Interviewer: The surface this nanobody covers combines one side of a helix with neighbouring strands and loops. It belongs to a DUF3343 domain-containing protein from a Thermoanaerobacterales bacterium.

The target sequence is MNKNYPHFVITFPSVHHALKFEAVFKKVNTPVSLIPVPREISSSCGVAAKLVYIDLDMGLSVMQENGLEYDAIYKYKEPNKKPELIQNYQEEE

The starting nanobody is QVQLQESGGGLVQAGGSLRLSCAASGRPSSGSEMGWFRQAPGKEREFVATIDLKTGRAYYTDSVKGRFTISRDNAKNTVYLQMNSLKPDDTAVYYCAAFVITEDPDGDLTFIRYWGQGTQVTVSS

The two are predicted to dock like this:
């Protein structure tokens, strides 16, 4: 995607978690795209969410307020560059 | 290419039960989850239940927990939604869905959502 940088990719434990994430963000007028996990992040087959045009702090707040679980958040700064791991999900307890 | 065919809808009185079926053809081998969504008149389509076809783990929206049960029969490529204690608020068109990761000939992965045509469920008071 030529002009969709920078963006974030969030990975999930299951398709269900990705669908719940998508539905929550749709309610706050921040639609996300569900994509296969990019191969540079993982060789495992899985589903991720791509977020463009989002303030990361706002996104994290929405996730916390709605109890959304995820695996990791990555930032893609430029085409064909290695993404930056921003954080892993930390479970309580 | 996945094709989904729902059946089992109909008219039932409040407190009654229905069992929906969704038969899938051409189902791919990995990353698959299937489930049910519903759409009432004038409302957006909403999540009802999904089941992970590999693990059998099921998820439900809060309003149907304890009343609806999703299950699978992998030999028949079919998922079921057992709906008990039906309420007028459950009236909707119920859509079967499949969520699949597929690989094209170039090796690129794609996340695809397949939908059935829907089956009407009407719960009278």
């Amino acid at each position: 995607m030529n002009k969709n940088y920078p963006h974030f990719v969030i990975t999930f434990p299951s398709v269900h978690h990705a669908l719940k994430f998508e539905a929550v963000f749709k309610k706050v007028n921040t639609p996300v795209s569900l994509i296969p996990v990019p191969r540079e992040i993982s060789s495992s087959c899985g589903v991720a969410a791509k977020l463009v045009y989002i303030d990361l702090d706002m996104g994290l707040s929405v996730m916390q307020e709605n109890g959304l679980e995820y695996d990791a958040i990555y930032k893609y700064k430029e085409p064909n560059k290695k993404p930056e791991l921003i954080q892993n999900y930390q479970e309580e307890e | 290419q996945v094709q989904l065919q729902e059946s089992g809808g109909g008219l039932v009185q409040a407190g009654g039960s229905l069992r929906l079926s969704c038969a899938a053809s051409g189902r791919p081998s990995s990353g698959s989850e299937m489930g049910w969504f519903r759409q009432a008149p004038g409302k957006e389509r909403e999540f009802v239940a999904t089941i992970d076809l590999k693990t059998g783990r099921a998820y439900y929206t809060d309003s149907v927990k304890g009343r609806f049960t999703i299950s699978r029969d992998n030999a028949k490529n079919t998922v079921y939604l057992q709906m008990n204690s039906l309420k007028p608020d459950d009236t909707a068109v119920y859509y079967c869905a499949a969520f699949v990761i597929t690989e094209d000939p170039d090796g690129d992965l794609t996340f695809i959502r397949y939908w059935g045509q829907g089956t009407q469920v009407t719960v009278s008071s």

What does that surface offer?

Designer: The target's helix presents Val15, His16, Leu19 and Glu22. Its strands add the nonpolar Leu34, Pro36 and Val47, and its loops supply Arg39, Cys45 and Gly46. The binder meets them mostly through CDR3, its third variable loop. Numbering runs sequentially along each chain, without an antibody scheme. The structures and binding effects described here, however plausible, are computed rather than measured.

Interviewer: What does F99L, in the binder's CDR3, do?

Designer: It is predicted to weaken binding greatly. The binder's Phe99 rests against Val15 and Leu19 on the target helix, and with leucine no reliable placement of the nanobody emerges. Leucine is also hydrophobic, so the size or flat face of the ring probably matters.

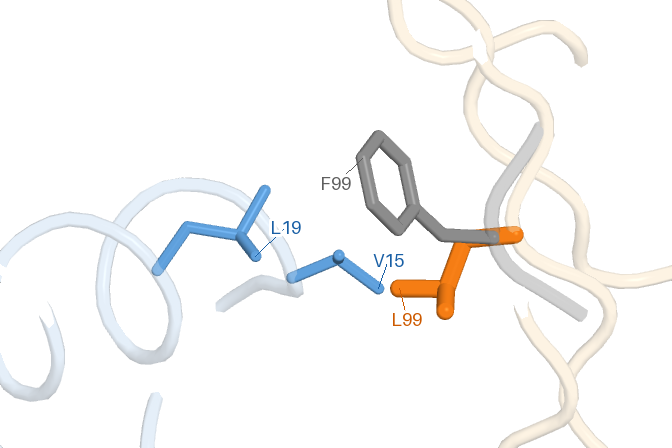
F99L laid onto the earlier pose, with the old side chain in gray, the new one in orange, and target Val15 and Leu19 in blue. These views use one predicted model apiece and draw its polar contacts as dashes; only those that persist from model to model count as bonds in the text.

Interviewer: And L109I, further along that loop?

Designer: That variant comes out behind in the prediction. The binder's Leu109 lies against target Pro36 and Arg39, while isoleucine keeps only Pro36. The two side chains are the same size, but isoleucine branches closer to the backbone, which may fit less well here.

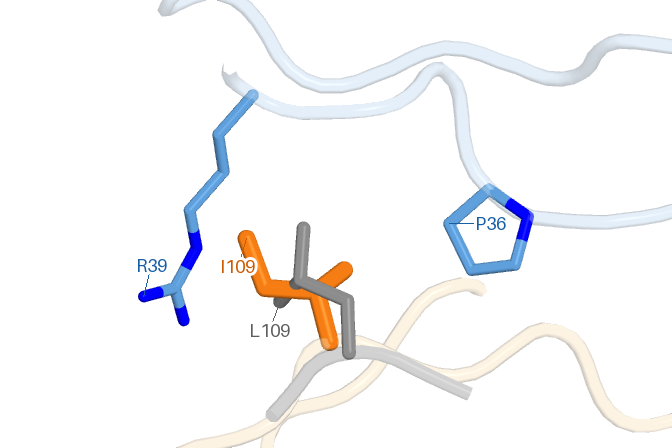
L109I beside target Pro36 and Arg39.

Interviewer: How does Y59S, in CDR2, fare?

Designer: It is expected to reduce affinity sharply. The binder's Tyr59 sits against target His16, and the serine variant has no dependable pose. Serine retains a hydroxyl but lacks the ring, so it probably cannot reach or cover the histidine.

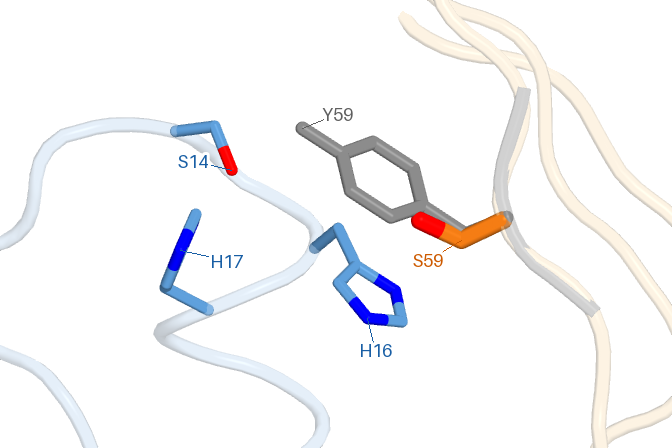
Y59S laid onto the earlier pose, with target Ser14, His16 and His17.

Interviewer: Back in CDR3, what about L109M?

Designer: It is predicted to be tolerated, with essentially no change, so the starting sequence remains the working design. Methionine keeps target Pro36 and loses Arg39, just as isoleucine does. That lost contact alone therefore cannot explain the isoleucine result, and methionine's flexible, unbranched chain may simply be easier to accommodate.

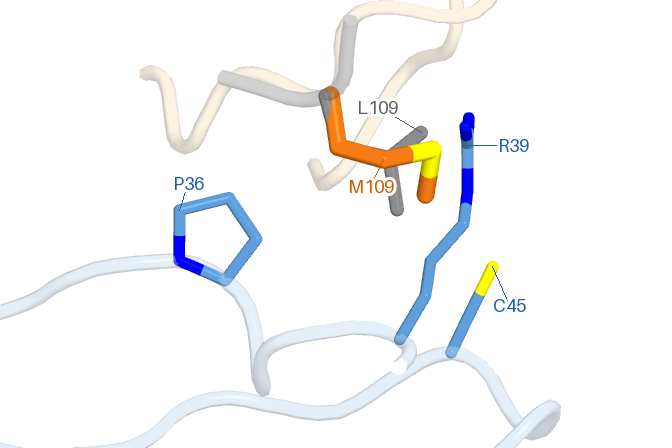
L109M with target Pro36, Arg39 and Cys45.

Interviewer: E33K reverses a charge in CDR1. What follows?

Designer: The edit is predicted to be very damaging. The binder's Glu33 touches target Val15 and hydrogen-bonds to the backbone of His16, whereas the lysine variant cannot be placed with confidence. A carboxylate suits the exposed backbone NH groups near the start of a helix. Lysine's side chain cannot accept such a bond, which is a likely cause.

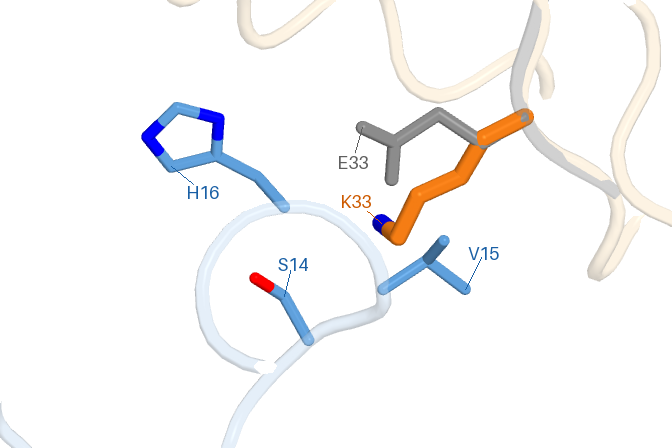
E33K laid onto the earlier pose, near target Ser14, Val15 and His16.

Interviewer: F111Y adds a hydroxyl in CDR3. What is the effect?

Designer: It is predicted to diminish binding severely. The binder's Phe111 nestles among target Val15, Leu34, Pro36 and Val47, and with tyrosine the arrangement of the complex becomes uncertain. Those side chains are all nonpolar, so the hydroxyl may be crowded, or buried without a hydrogen-bond partner.

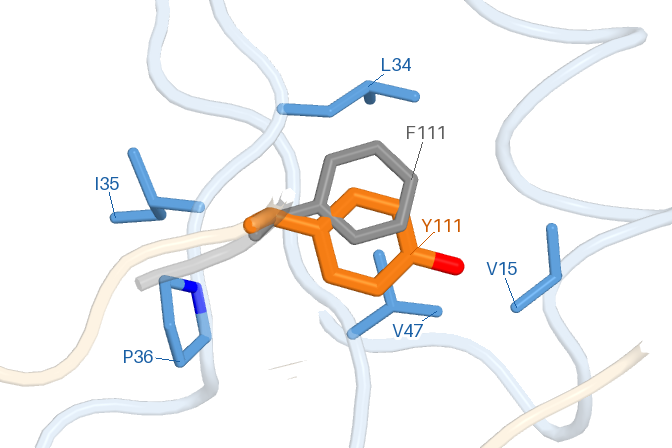
F111Y among target Val15, Leu34, Ile35, Pro36 and Val47.

Interviewer: What happens with Y59I in CDR2?

Designer: It is predicted to weaken binding. Where tyrosine covers target His16, isoleucine only grazes Ser14. The binder's framework residue Phe37 gains a contact with target Leu19, but its Glu33 loses the hydrogen bond to His16. Hydrophobic bulk seems an incomplete substitute for the ring.

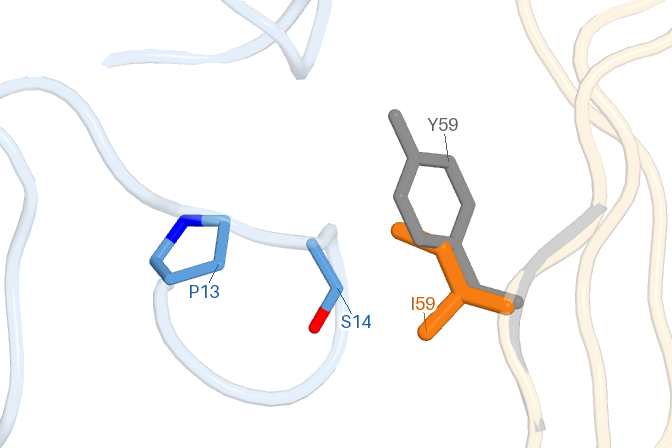
Y59I with target Pro13 and Ser14, the old binder laid onto the new pose.

Interviewer: And I101E, in CDR3?

Designer: It comes out far behind in the prediction. The binder's Ile101 fits against target Pro36, Cys45, Gly46 and Val47, and glutamate leaves no trustworthy pose. A charged group would probably have to shed water to enter this largely nonpolar patch, with little in return.

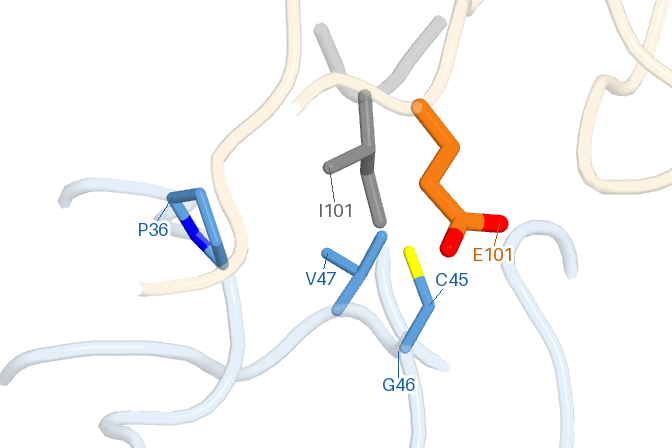
I101E laid onto the earlier pose, with target Pro36, Cys45, Gly46 and Val47.

Interviewer: R113K exchanges one positive CDR3 residue for another. How does it compare?

Designer: It is expected to reduce affinity. The binder's Arg113 forms a salt bridge with target Glu22, but lysine finds no lasting partner and the nanobody shifts. Binder Phe37 now meets target His16, and binder Arg57 touches target Ser44 and hydrogen-bonds to its backbone. Meanwhile, binder Tyr59 leaves His16, and binder Ile101 leaves Pro36 and Val47. Arginine's longer reach and forked tip may anchor the pose in a way that charge alone cannot.

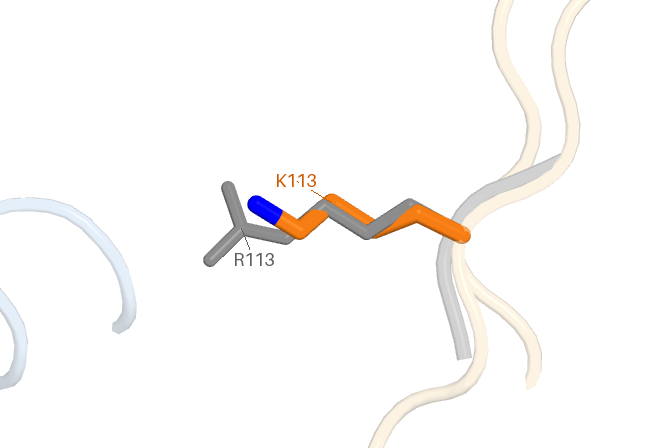
R113K, with the old binder laid onto the new pose.

Interviewer: What does L109G do in CDR3?

Designer: It is predicted to diminish binding. Leucine's packing against target Pro36 and Arg39 dwindles to a faint touch on Pro36, and the binder's Glu33 loses its hydrogen bond to target His16. Glycine removes the side chain and may also loosen the loop.

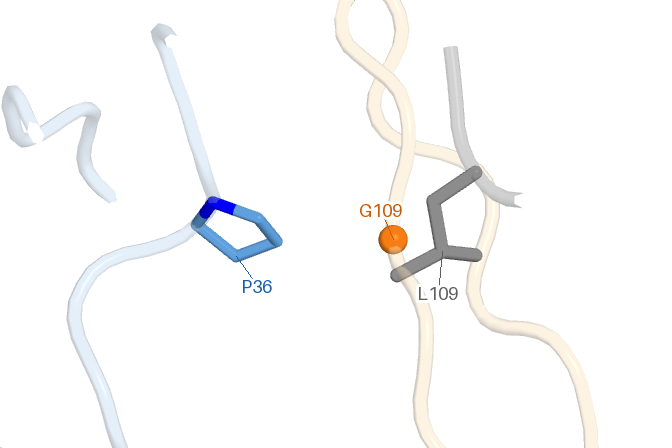
L109G near target Pro36, the old binder laid onto the new pose.

Interviewer: How about F99M, in the same loop?

Designer: This edit is predicted to be highly damaging. The phenylalanine's contacts with target Val15 and Leu19 give way to an uncertain pose. As with leucine, a nonpolar replacement falls short, which supports the idea that this part of the helix favors a broad, rigid ring.

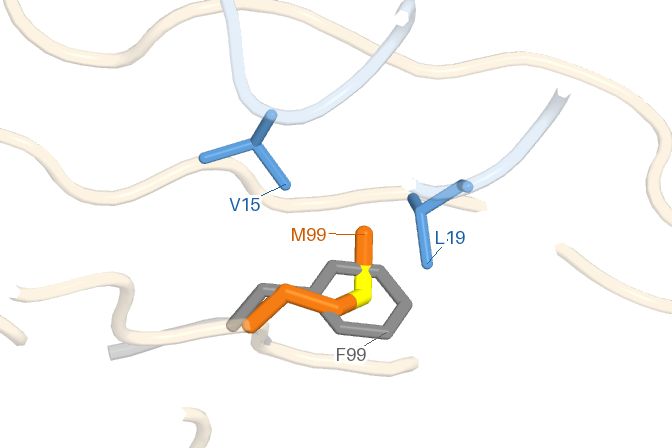
F99M laid onto the earlier pose, beside target Val15 and Leu19.

Interviewer: Where does Y59V, in CDR2, land?

Designer: Far behind the working design in the prediction. Tyrosine lies against target His16, while valine yields no convincing placement. Serine, valine and isoleucine all lack the ring, and the two smaller ones fare worst, suggesting that reach matters here.

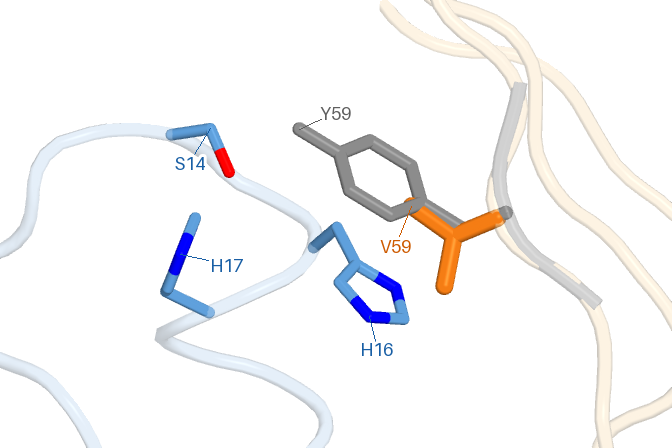
Y59V laid onto the earlier pose, with target Ser14, His16 and His17.

Interviewer: G107W puts a large side chain into CDR3. What is the result?

Designer: It is predicted to weaken binding. The binder's Gly107 hydrogen-bonds through its backbone to target Arg39, and tryptophan preserves that bond. However, binder Ile101 loses contact with target Val47, so the added bulk may disturb the loop elsewhere.

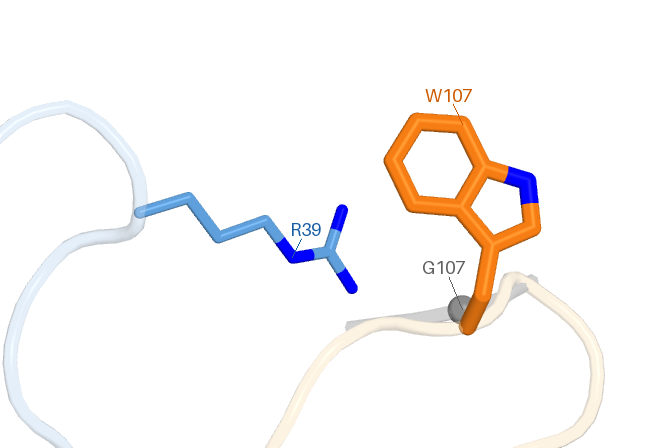
G107W beside target Arg39.

Interviewer: And G107V?

Designer: That is expected to reduce affinity greatly. No reliable pose remains in which to judge the bond to target Arg39. Glycine allows backbone angles that other residues resist, especially those branched near the backbone like valine. A need for such angles would fit both results at this position.

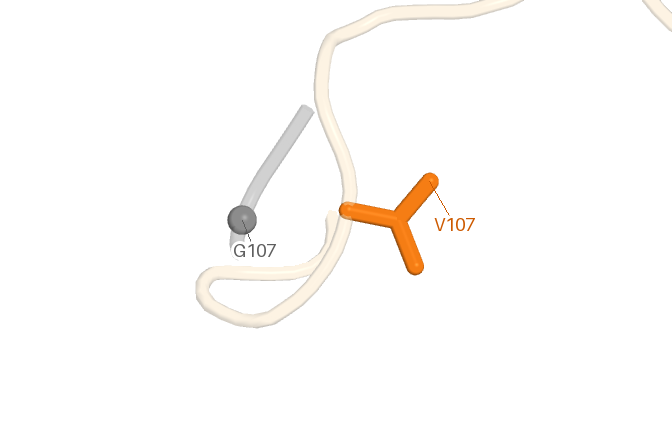
G107V laid onto the earlier pose.

Interviewer: What about T110V, also in CDR3?

Designer: It is predicted to strengthen binding, and this variant becomes the working design. Both threonine and valine only brush target Pro36, so the contacts do not explain the gain. Replacing a hydroxyl with a methyl keeps the shape, and might help the loop settle between the binder's Leu109 and Phe111.

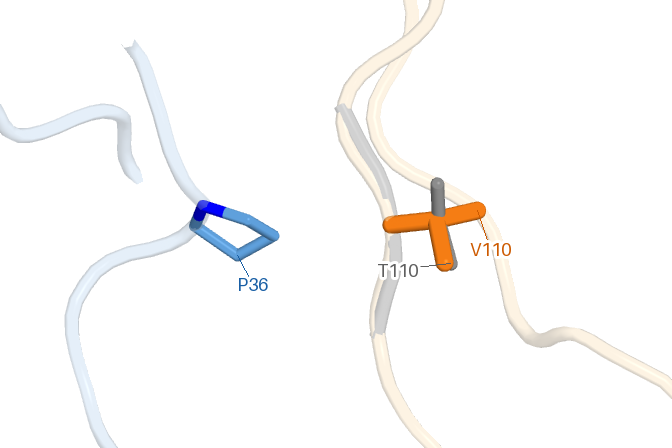
T110V next to target Pro36.

Interviewer: With Val110 in place, what does G31I do in CDR1?

Designer: It is predicted to boost binding, and joins T110V in the working design. The binder's Gly31 lightly touches target Val15, while isoleucine has no consistent target contact. Compared with the T110V variant, binder Leu109 gains packing against target Arg39, and binder Ile101 loses it against Pro36. The benefit may be indirect, perhaps through loop shape, but the contacts leave that open.

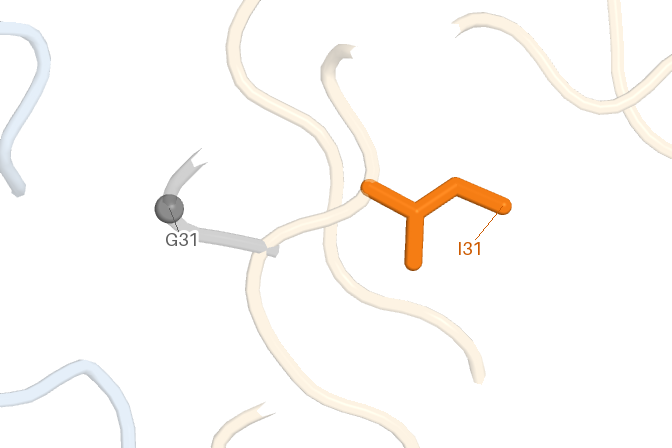
G31I, with the old binder laid onto the new pose.

Interviewer: And S32Y, next door in CDR1?

Designer: It comes out far behind in the prediction and is not kept. The binder's Ser32 just skims target Val15, whereas tyrosine presses against Val15 and Cys45. Binder Phe37 also gains target Leu19, and binder Ile101 regains Pro36 but loses Val47. The binder's Glu33 loses both its packing and its hydrogen bond with target His16. The ring may make its new contacts by displacing more valuable ones.

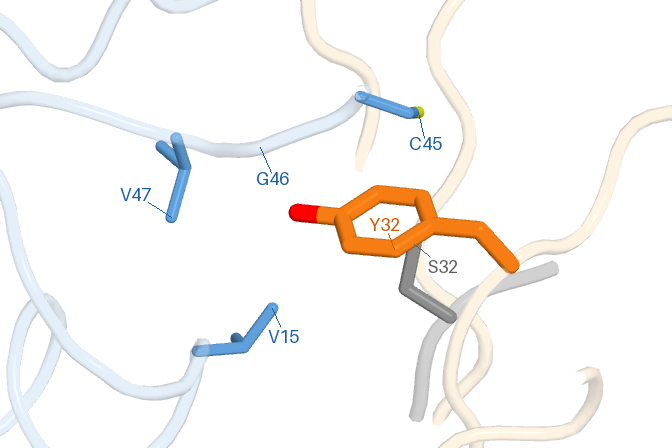
S32Y with target Val15, Cys45, Gly46 and Val47.

Interviewer: Which design is best overall?

Designer: The one carrying G31I and T110V. It comes out far ahead of the starting nanobody in the prediction, with moderate confidence in its modelled interface.

Its sequence is QVQLQESGGGLVQAGGSLRLSCAASGRPSSISEMGWFRQAPGKEREFVATIDLKTGRAYYTDSVKGRFTISRDNAKNTVYLQMNSLKPDDTAVYYCAAFVITEDPDGDLVFIRYWGQGTQVTVSS

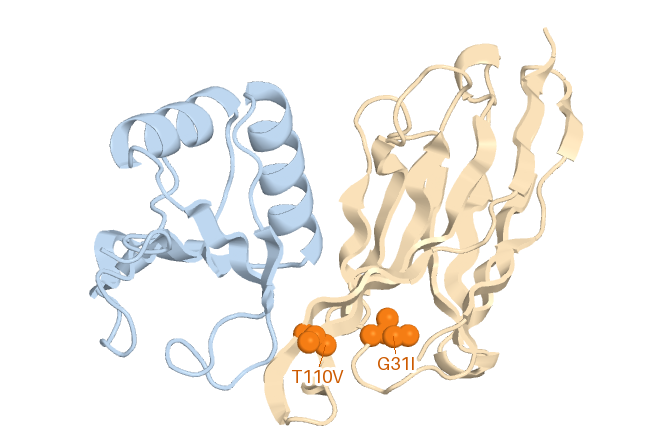
The whole final complex, with the target in pale blue, the binder in pale orange, and the G31I and T110V side chains as orange spheres.

Interviewer: So what does this target want from a binder?

Designer: The predictions favor a closely fitted nonpolar core: binder Phe99 on target Val15 and Leu19, binder Phe111 among Val15, Leu34, Pro36 and Val47, and binder Ile101 against Cys45, Gly46 and Val47. Target His16 is met by the binder's aromatic Tyr59 and by framework Phe47, which no edit tests.

Around that core, they favor specific polar partners: binder Glu33 for the backbone of target His16, binder Arg113 for Glu22, and the backbone of binder Gly107 for Arg39. That target arginine also forms a salt bridge with binder Glu103, another untested residue. Leucine or methionine suits binder position 109.

The predictions argue against giving up the rings at binder positions 59 and 99, adding polarity at 101 or 111, using lysine at 33 or 113, and adding bulk at 32 or 107. The predicted gains in binding come from nonpolar side chains at the margins, Ile31 and Val110, with the main interface residues left in place.